Tuning a nanobody against signal peptidase I

The starting design is a 122-residue nanobody that lies against signal peptidase I from Katanobacteria, using all three CDR loops and a little framework. Every structure and binding outcome described here is a model's prediction, not a measurement.

Target, possibly a single domain: MSQIETGNLNKKTLENPETRGWVLGNFIDLSLPFHSKDVEIKWGRHKKGETKDSAYVDVPTKALAILIYGKLSIKFPEQDQDIVLEKEGDYIYNEGRLHHILNVFEDSLLITIRWPSLKA

Starting nanobody: QVQLQESGGGLVQAGGSLRLSCAASGNIISTSDNGWYRQAPGKEREFVASIQSSGETFYADSVKGRFTISRDNAKNTVYLQMNSLKPEDTAVYYCAVDNDSSFSSGPYYSYWGQGTQVTVSS

Computed backbone of the complex, before any changes:
């Protein structure tokens, strides 16, 4: 319809909690403006004390995670790395979907971008 | 790899209660997002409730105030307490767990249970 869409991603993700922060990608209806096969984006609001263990996935995607505010770490056990993001703009880039463990030290906003966006 | 088994379904009169359980075969519940979905005959599977790795809970509008999701990390189990049941709650209920281990992209859950039938008689 309109070539321009505006809004607020905090509101959008709160009103659609089943998306678990995923706002753009191949999982969006083809007719909607946030559909894309080229990229997927998560608006990741994380609470202090959260921990999440994300398993390895054998896919040829790339990922960039960017800290907007807060403080958290991502451990890559198989790479023997433990990386702390604590300043605006701190990032992690990786290829594939590596096994990693998230630990959240302060309420944080982490934007995750993955490409391409593979359909389930 | 990870297997999920729902239990606790059955036939109940309107106004009654049931508690669904979902046991996971891996020690993954505390570090994953967990959810309950349901599917009535001829309808699409719909979101019911979730508990995220943070402990934060979310509910579909149709069940708010009546259903409560919880988990017991020591037992590696997720629960759905369903109170004030209505005939409209009749469906197969599915447990779901996501730890990004599947080929799926975005908000999809990695593992799904086989489902348990809940039937609410008027």
């Amino acid at each position: 319809m309109s070539q321009i869409e505006t809004g607020n991603l905090n509101k959008k993700t709160l009103e659609n909690p089943e998306t678990r922060g995923w706002v753009l990608g191949n999982f969006i209806d083809l007719s909607l403006p946030f559909h894309s096969k080229d990229v997927e984006i998560k608006w990741g609001r994380h609470k202090k004390g959260e921990t999440k263990d994300s398993a390895y996935v054998d896919v040829p995607t790339k990922a960039l995670a960017i800290l907007i505010y807060g403080k958290l770490s991502i451990k890559f056990p198989e790479q023997d790395q433990d990386i702390v993001l604590e300043k605006e703009g701190d990032y992690i880039y990786n290829e594939g979907r590596l096994h990693h463990i998230l630990n959240v030290f302060e309420d944080s906003l982490l934007i995750t971008i993955r490409w391409p966006s593979l359909k389930a | 790899q990870v297997q999920l088994q729902e239990s606790g379904g059955g036939l109940v009169q309107a106004g009654g209660s049931l508690r669904l359980s979902c046991a996971a075969s891996g020690n993954i519940i505390s570090t994953s997002d967990n959810g309950w979905y349901r599917q009535a005959p001829g309808k699409e599977r719909e979101f019911v409730a979730s508990i995220q790795s943070s402990g934060e809970t979310f509910y579909a509008d149709s069940v708010k105030g009546r259903f409560t999701i919880s988990r017991d990390n020591a037992k590696n189990t997720v629960y759905l307490q369903m109170n004030s049941l209505k005939p409209e709650d009749t469906a197969v209920y599915y447990c779901a767990v996501d730890n990004d281990s599947s080929f799926s992209s975005g908000p999809y859950y990695s593992y799904w249970g086989q489902g348990t039938q809940v039937t609410v008689s008027s």

Numbering is sequential along each chain, not by an antibody scheme. The binder's Asp33, Asp98 and Tyr109 gather around the target's Arg20, while CDR3 runs past target Trp22 and Phe27. CDR1 and CDR2 meet the target strand from Glu50 to Asp53. Each round mutates the best design so far, the incumbent.

What does Ser105Asn do in the binder's CDR3? Predicted binding is about unchanged, and the starting design stays. Serine hydrogen-bonds to target Glu40 and the Leu118 backbone. Asparagine instead rests against Phe27, while binder Asp100 picks up target Val57, so the new contacts may offset the old.

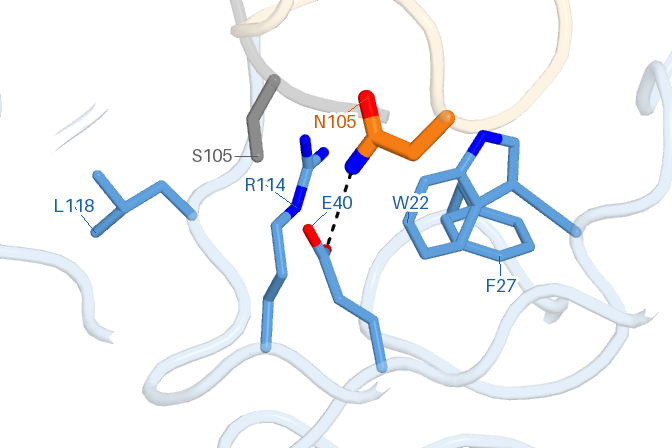
Ser105Asn near target Phe27, Glu40 and Leu118, with the old binder overlaid on the new pose; close-ups show old side chains gray, new ones orange and target residues blue. In every panel, a dashed line is a polar contact in that particular model; the discussion ignores those that don't recur across predictions.

How does Ser54Leu fare in CDR2? It is predicted to bind more weakly. Serine sits against target Lys47 and Glu50, and with leucine the model finds no reliable placement for the binder. A larger, greasy side chain probably suits these charged neighbors poorly.

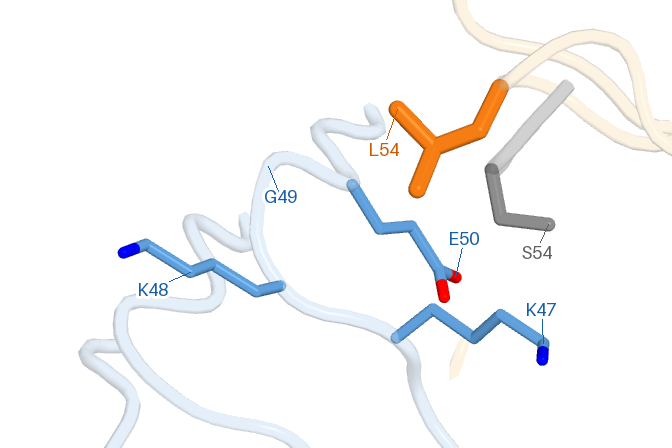
Ser54Leu beside target Lys47 and Glu50.

What about Ser105Ile in CDR3? The calculation shows no real preference, so the incumbent remains. Isoleucine cannot make serine's side-chain hydrogen bonds and only grazes target Phe27. As with asparagine, those bonds appear dispensable.

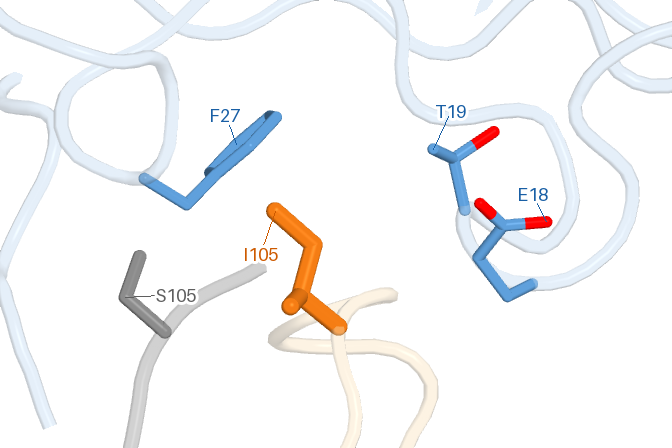
Ser105Ile near target Thr19 and Phe27, with the old binder overlaid on the new pose.

What happens with Ser30Met in CDR1 and Ser101Arg in CDR3? The pair is disfavored by the calculation. Ser30 only brushes target Thr51, and Ser101 only brushes Ala55 and Val57. Both replacements are much longer, but the resulting pose is uncertain and neither can be singled out.

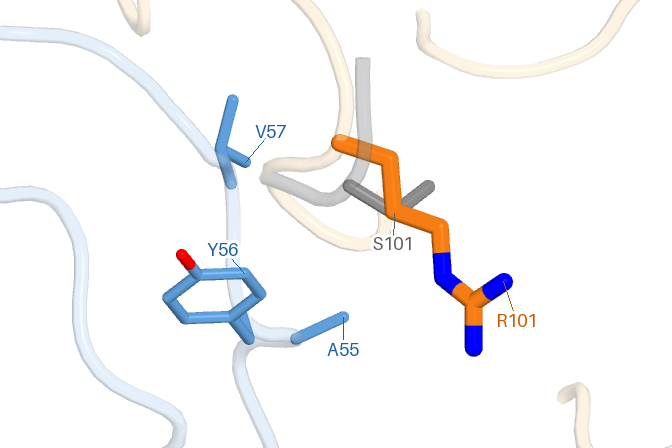
Ser101Arg beside target Ala55, Tyr56 and Val57.

How does the model treat Ser104Phe in CDR3? The predicted effect is negative. Serine lies against target Ala120 and makes a backbone hydrogen bond with Arg97. The variant has no dependable pose, perhaps because the loop cannot house an aromatic ring here.

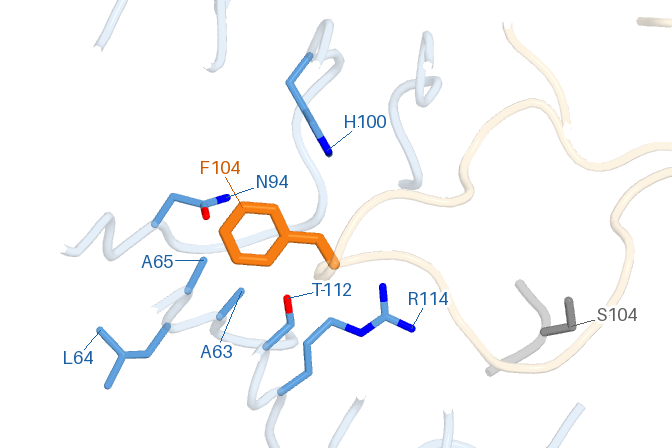
Ser104Phe overlaid on the earlier pose, near target Leu64, Asn94 and Arg114.

What follows from Tyr109Lys in CDR3? This variant is far less likely to bind, by the model. Tyrosine packs against target Arg20, whereas lysine leaves the complex without a convincing pose. It plausibly replaces a good partner for arginine, an aromatic ring, with a repelling charge.

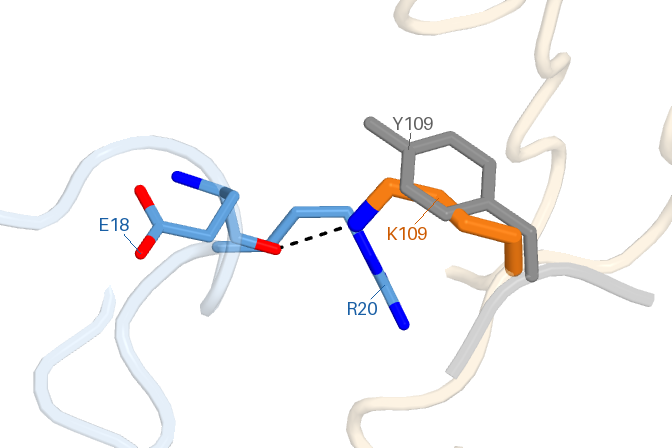
Tyr109Lys beside target Glu18 and Arg20.

How do Ser54Asn in CDR2 and Tyr108Phe in CDR3 fare together? Predicted binding is weaker. Ser54 adjoins target Lys47 and Glu50, while Tyr108 touches Phe27 and Ala120 and makes a backbone hydrogen bond with Arg20. With no trustworthy new pose, the larger side chain at 54 and the missing hydroxyl at 108 both remain suspects.

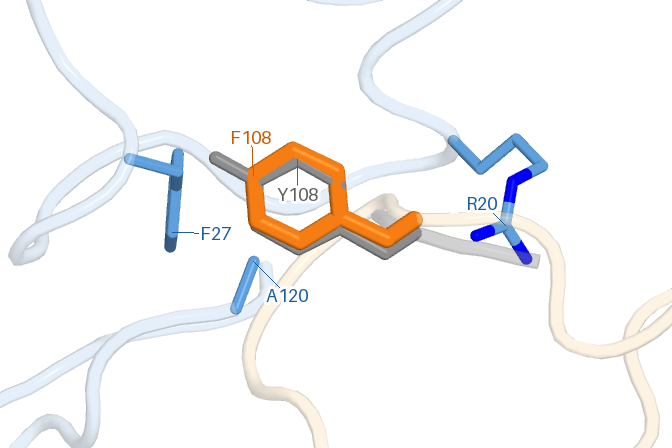
Tyr108Phe among target Arg20, Phe27 and Ala120.

What comes of Gln52Glu in CDR2 with Tyr108His in CDR3? The pair is predicted to bind more tightly and becomes the incumbent. Glutamate, like glutamine, only skims target Pro17 and Arg20, though its charge may complement the arginine. Histidine keeps tyrosine's backbone bond to Arg20 and contact with Ala120 but loses Phe27. The contacts do not show which mutation helps.

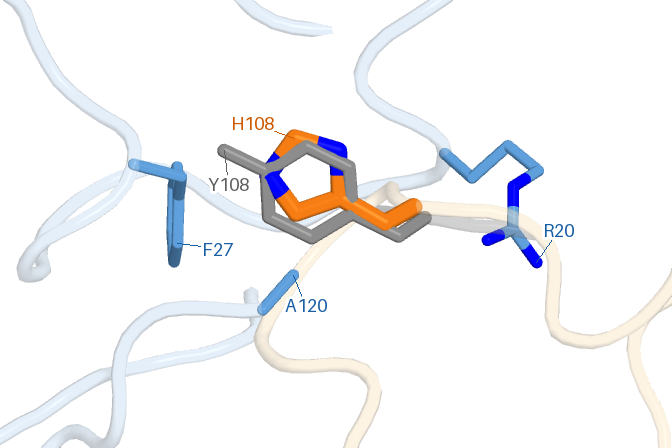
Tyr108His among target Arg20, Phe27 and Ala120.

What do Gly106Arg and His108Tyr do in CDR3? The calculation strongly disfavors them, and no credible pose emerges. Gly106 makes a backbone hydrogen bond with target Trp22, and His108 makes one with Arg20. Tyrosine was accommodated in the starting design, so crowding by arginine is a reasonable guess, though it is not tested alone.

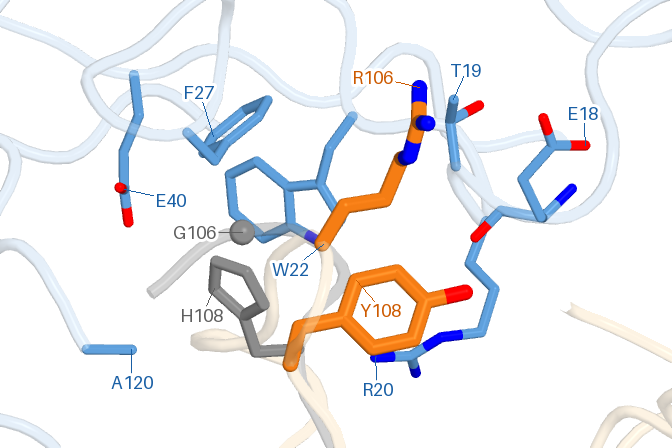
Gly106Arg and His108Tyr overlaid on the earlier pose, near target Arg20, Trp22 and Phe27.

How does Phe58Leu fare in CDR2? It is predicted to bind much more weakly. The phenylalanine ring rests on target Pro17, and with leucine the binder cannot be placed with confidence. That contact alone does not explain so large an effect.

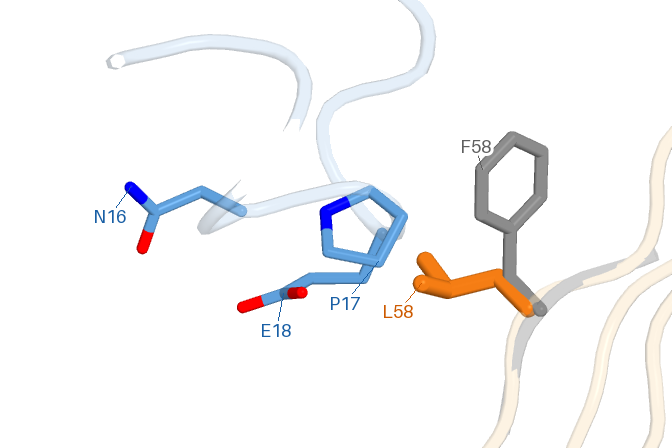
Phe58Leu overlaid on the earlier pose, beside target Pro17 and Glu18.

What about Phe58Gln in CDR2 with Pro107Gln in CDR3? The predicted effect is strongly negative, and the pose is unresolved. Phe58 contacts target Pro17, while Pro107 nestles against Thr19, Trp22 and Phe27 and makes a backbone hydrogen bond with Arg20. Flexible, polar glutamine may fit either site poorly.

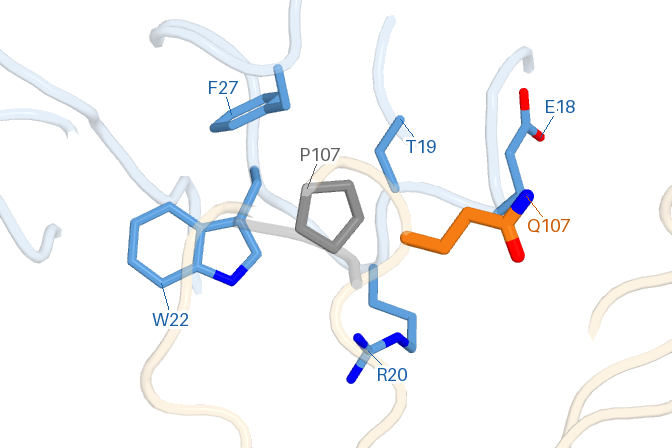
Pro107Gln among target Thr19, Trp22 and Phe27.

What does Phe103Asp do in CDR3? It is predicted to bind much more tightly and becomes the incumbent. Phenylalanine packs against target Val59, whereas aspartate only lightly touches Val57, Val59, Arg97, Leu118 and Lys119. A negative charge may suit the nearby arginine and lysine, but no salt bridge to them appears, so the gain is not fully explained.

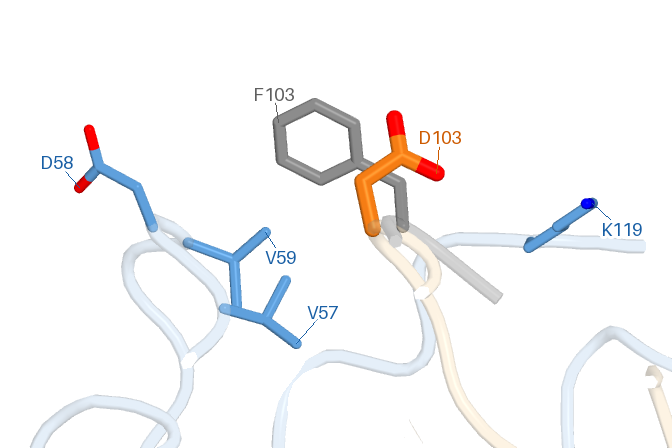
Phe103Asp near target Val57, Val59 and Lys119.

How does the model respond to Phe58Gly in CDR2? The mutation is favored and carried forward. Glycine all but gives up the ring's contact with target Pro17, but the binder's framework Phe47 now reaches that proline. Binder Glu52 also packs against target Arg20, and binder Ser54 gains a backbone hydrogen bond with Glu50. Removing the side chain may let its neighbors settle closer. Leucine's poor showing, before Phe103Asp was present, warns that smaller is not automatically better.

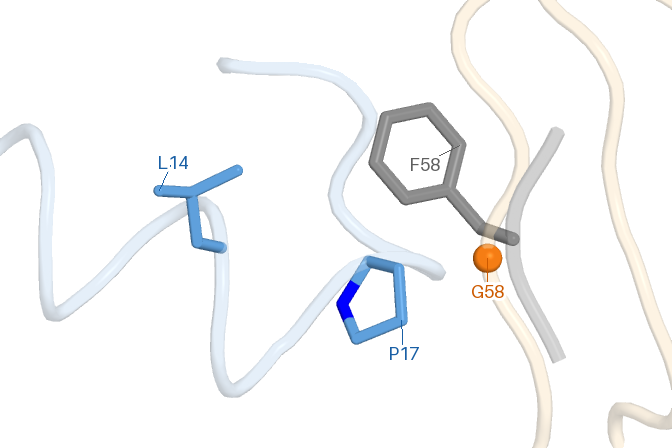
Phe58Gly near target Leu14 and Pro17.

What happens with Thr31Tyr in CDR1 and Ser54Arg in CDR2? Binding is far less likely, by the model. Threonine lies along target Thr51, Lys52 and Asp53, bonding backbone to backbone with Asp53, but tyrosine keeps only Thr51. Arginine still touches target Glu50 and hydrogen-bonds to the backbone of Arg45, yet brings like charges together there. Binder Glu56 loses its salt bridge to Arg45. Either mutation could account for the drop.

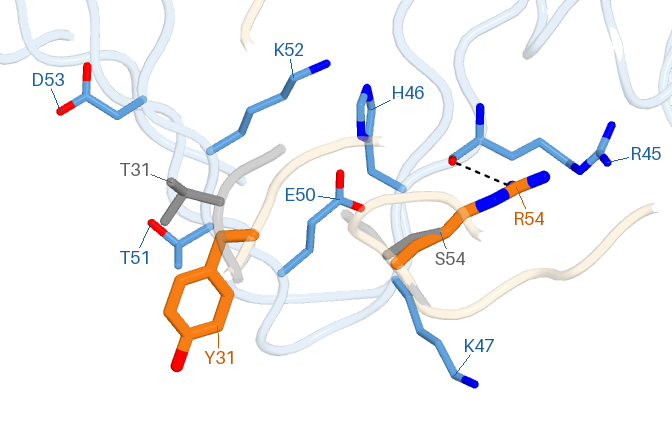
Ser54Arg and Thr31Tyr near target Arg45, Glu50, Thr51 and Asp53.

And Ser54Gly in CDR2? Predicted binding hardly moves, so serine stays. Glycine makes only glancing contact with target Lys47 and Glu50 and loses the backbone bond to Glu50, while binder Ser104 gains packing on target Ala120. Across the variants at 54, smallness seems to matter more than the hydroxyl.

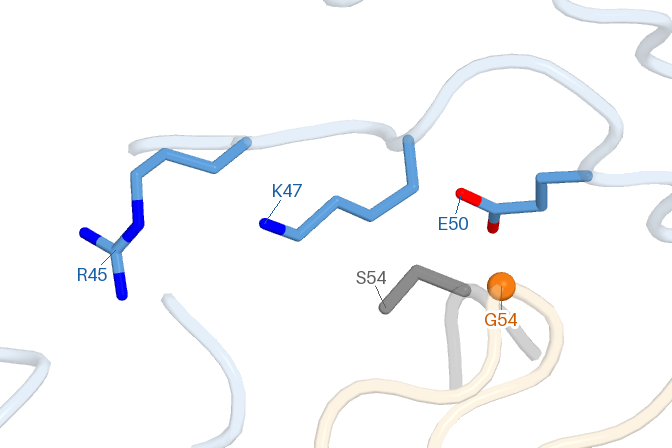
Ser54Gly near target Arg45, Lys47 and Glu50.

What does Ser104Asn bring to CDR3? The predicted effect is neutral, and the incumbent holds. Asparagine preserves serine's hydrogen bonds with target Arg97 and the Ala120 backbone, adding some packing on Ala120. A compact polar residue appears to fit where phenylalanine did not.

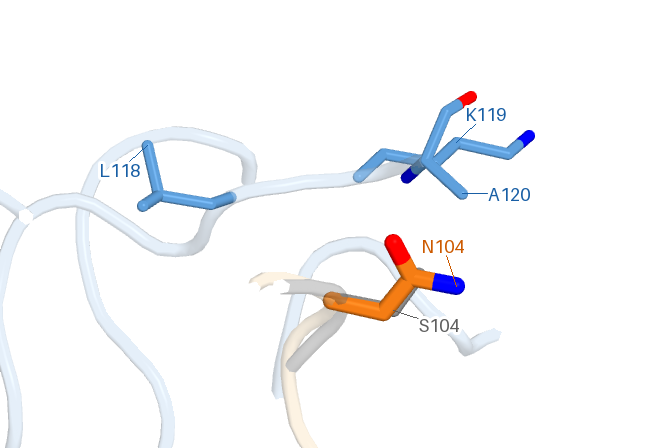
Ser104Asn beside target Leu118, Lys119 and Ala120.

How does Asp33Glu fare in CDR1? It is predicted to bind far more weakly. Aspartate forms salt bridges with target Arg20 and Lys52. Glutamate touches both but bridges only to Lys52, and its longer reach brings it near the like-charged target Glu50. Binder Asp100 gains a bridge to Lys52, but binder Thr31 loses its packing on Thr51 and binder Ser54 its bond with Glu50. Length seems to matter as well as charge.

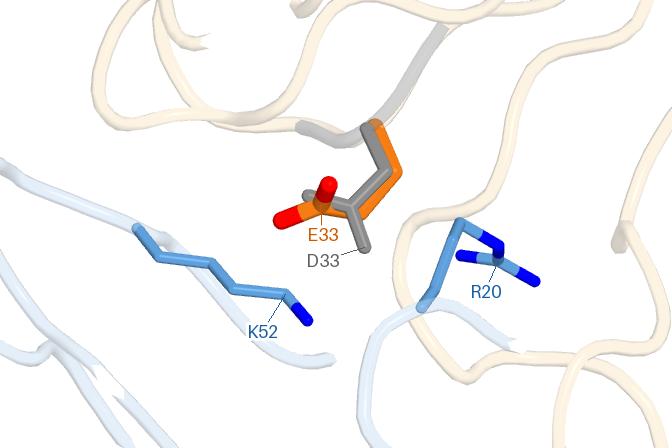
Asp33Glu with target Arg20 and Lys52.

What about Asp33Tyr at the same site? The calculation disfavors it heavily. The position loses its salt bridges, the binder shifts, and tyrosine merely brushes target Pro17 and Glu18. Binder Asp100 and Asp103 take over the bridges to Arg20 and Lys52, and binder Ser101 bonds with the Ala55 backbone, but binder Thr31 loses its hold on the target strand. The short acid apparently keeps the interface in register.

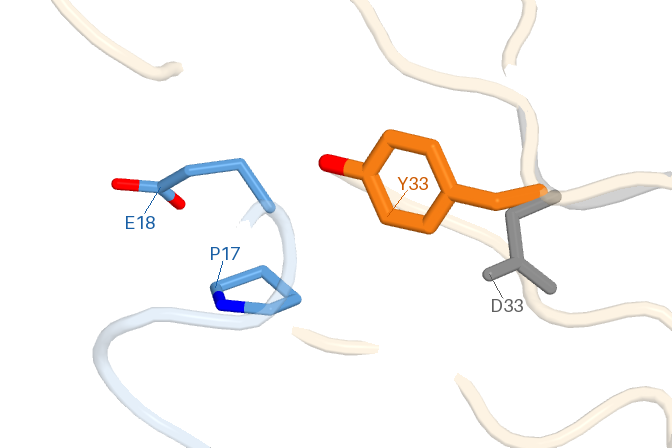
Asp33Tyr near target Pro17 and Glu18, with the old binder overlaid on the new pose.

The best design overall carries Gln52Glu, Phe58Gly, Phe103Asp and Tyr108His. It is predicted to bind much more tightly than the start, with a confidently modelled interface.

Final nanobody: QVQLQESGGGLVQAGGSLRLSCAASGNIISTSDNGWYRQAPGKEREFVASIESSGETGYADSVKGRFTISRDNAKNTVYLQMNSLKPEDTAVYYCAVDNDSSDSSGPHYSYWGQGTQVTVSS

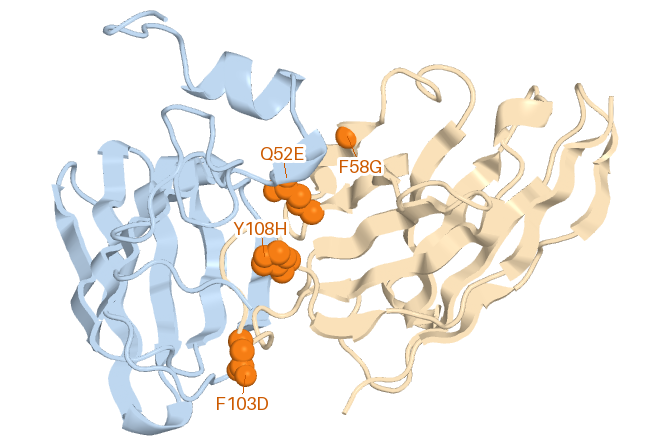
The final complex, with the target pale blue, the binder pale orange and the mutated side chains as orange spheres.

The predictions favor a binder that surrounds target Arg20 with a short acid at 33, which also pairs with Lys52, and an aromatic ring at 109. Binder Asp98 and Glu52 complete that cluster, though Glu52 and His108 earn credit only as a pair. The favored design also keeps Thr31 along the target strand, Gly106 and Pro107 against Trp22, and Asp100 bridging Arg97 and Arg114, although none of these is tested alone.

Elsewhere, the calculations prefer aspartate to phenylalanine at binder position 103, glycine at 58, a very small residue at 54 and a compact polar one at 104, while 105 is tolerant. They argue against lengthening or replacing Asp33, lysine at 109, leucine at 58, and bulk at 54 or 104.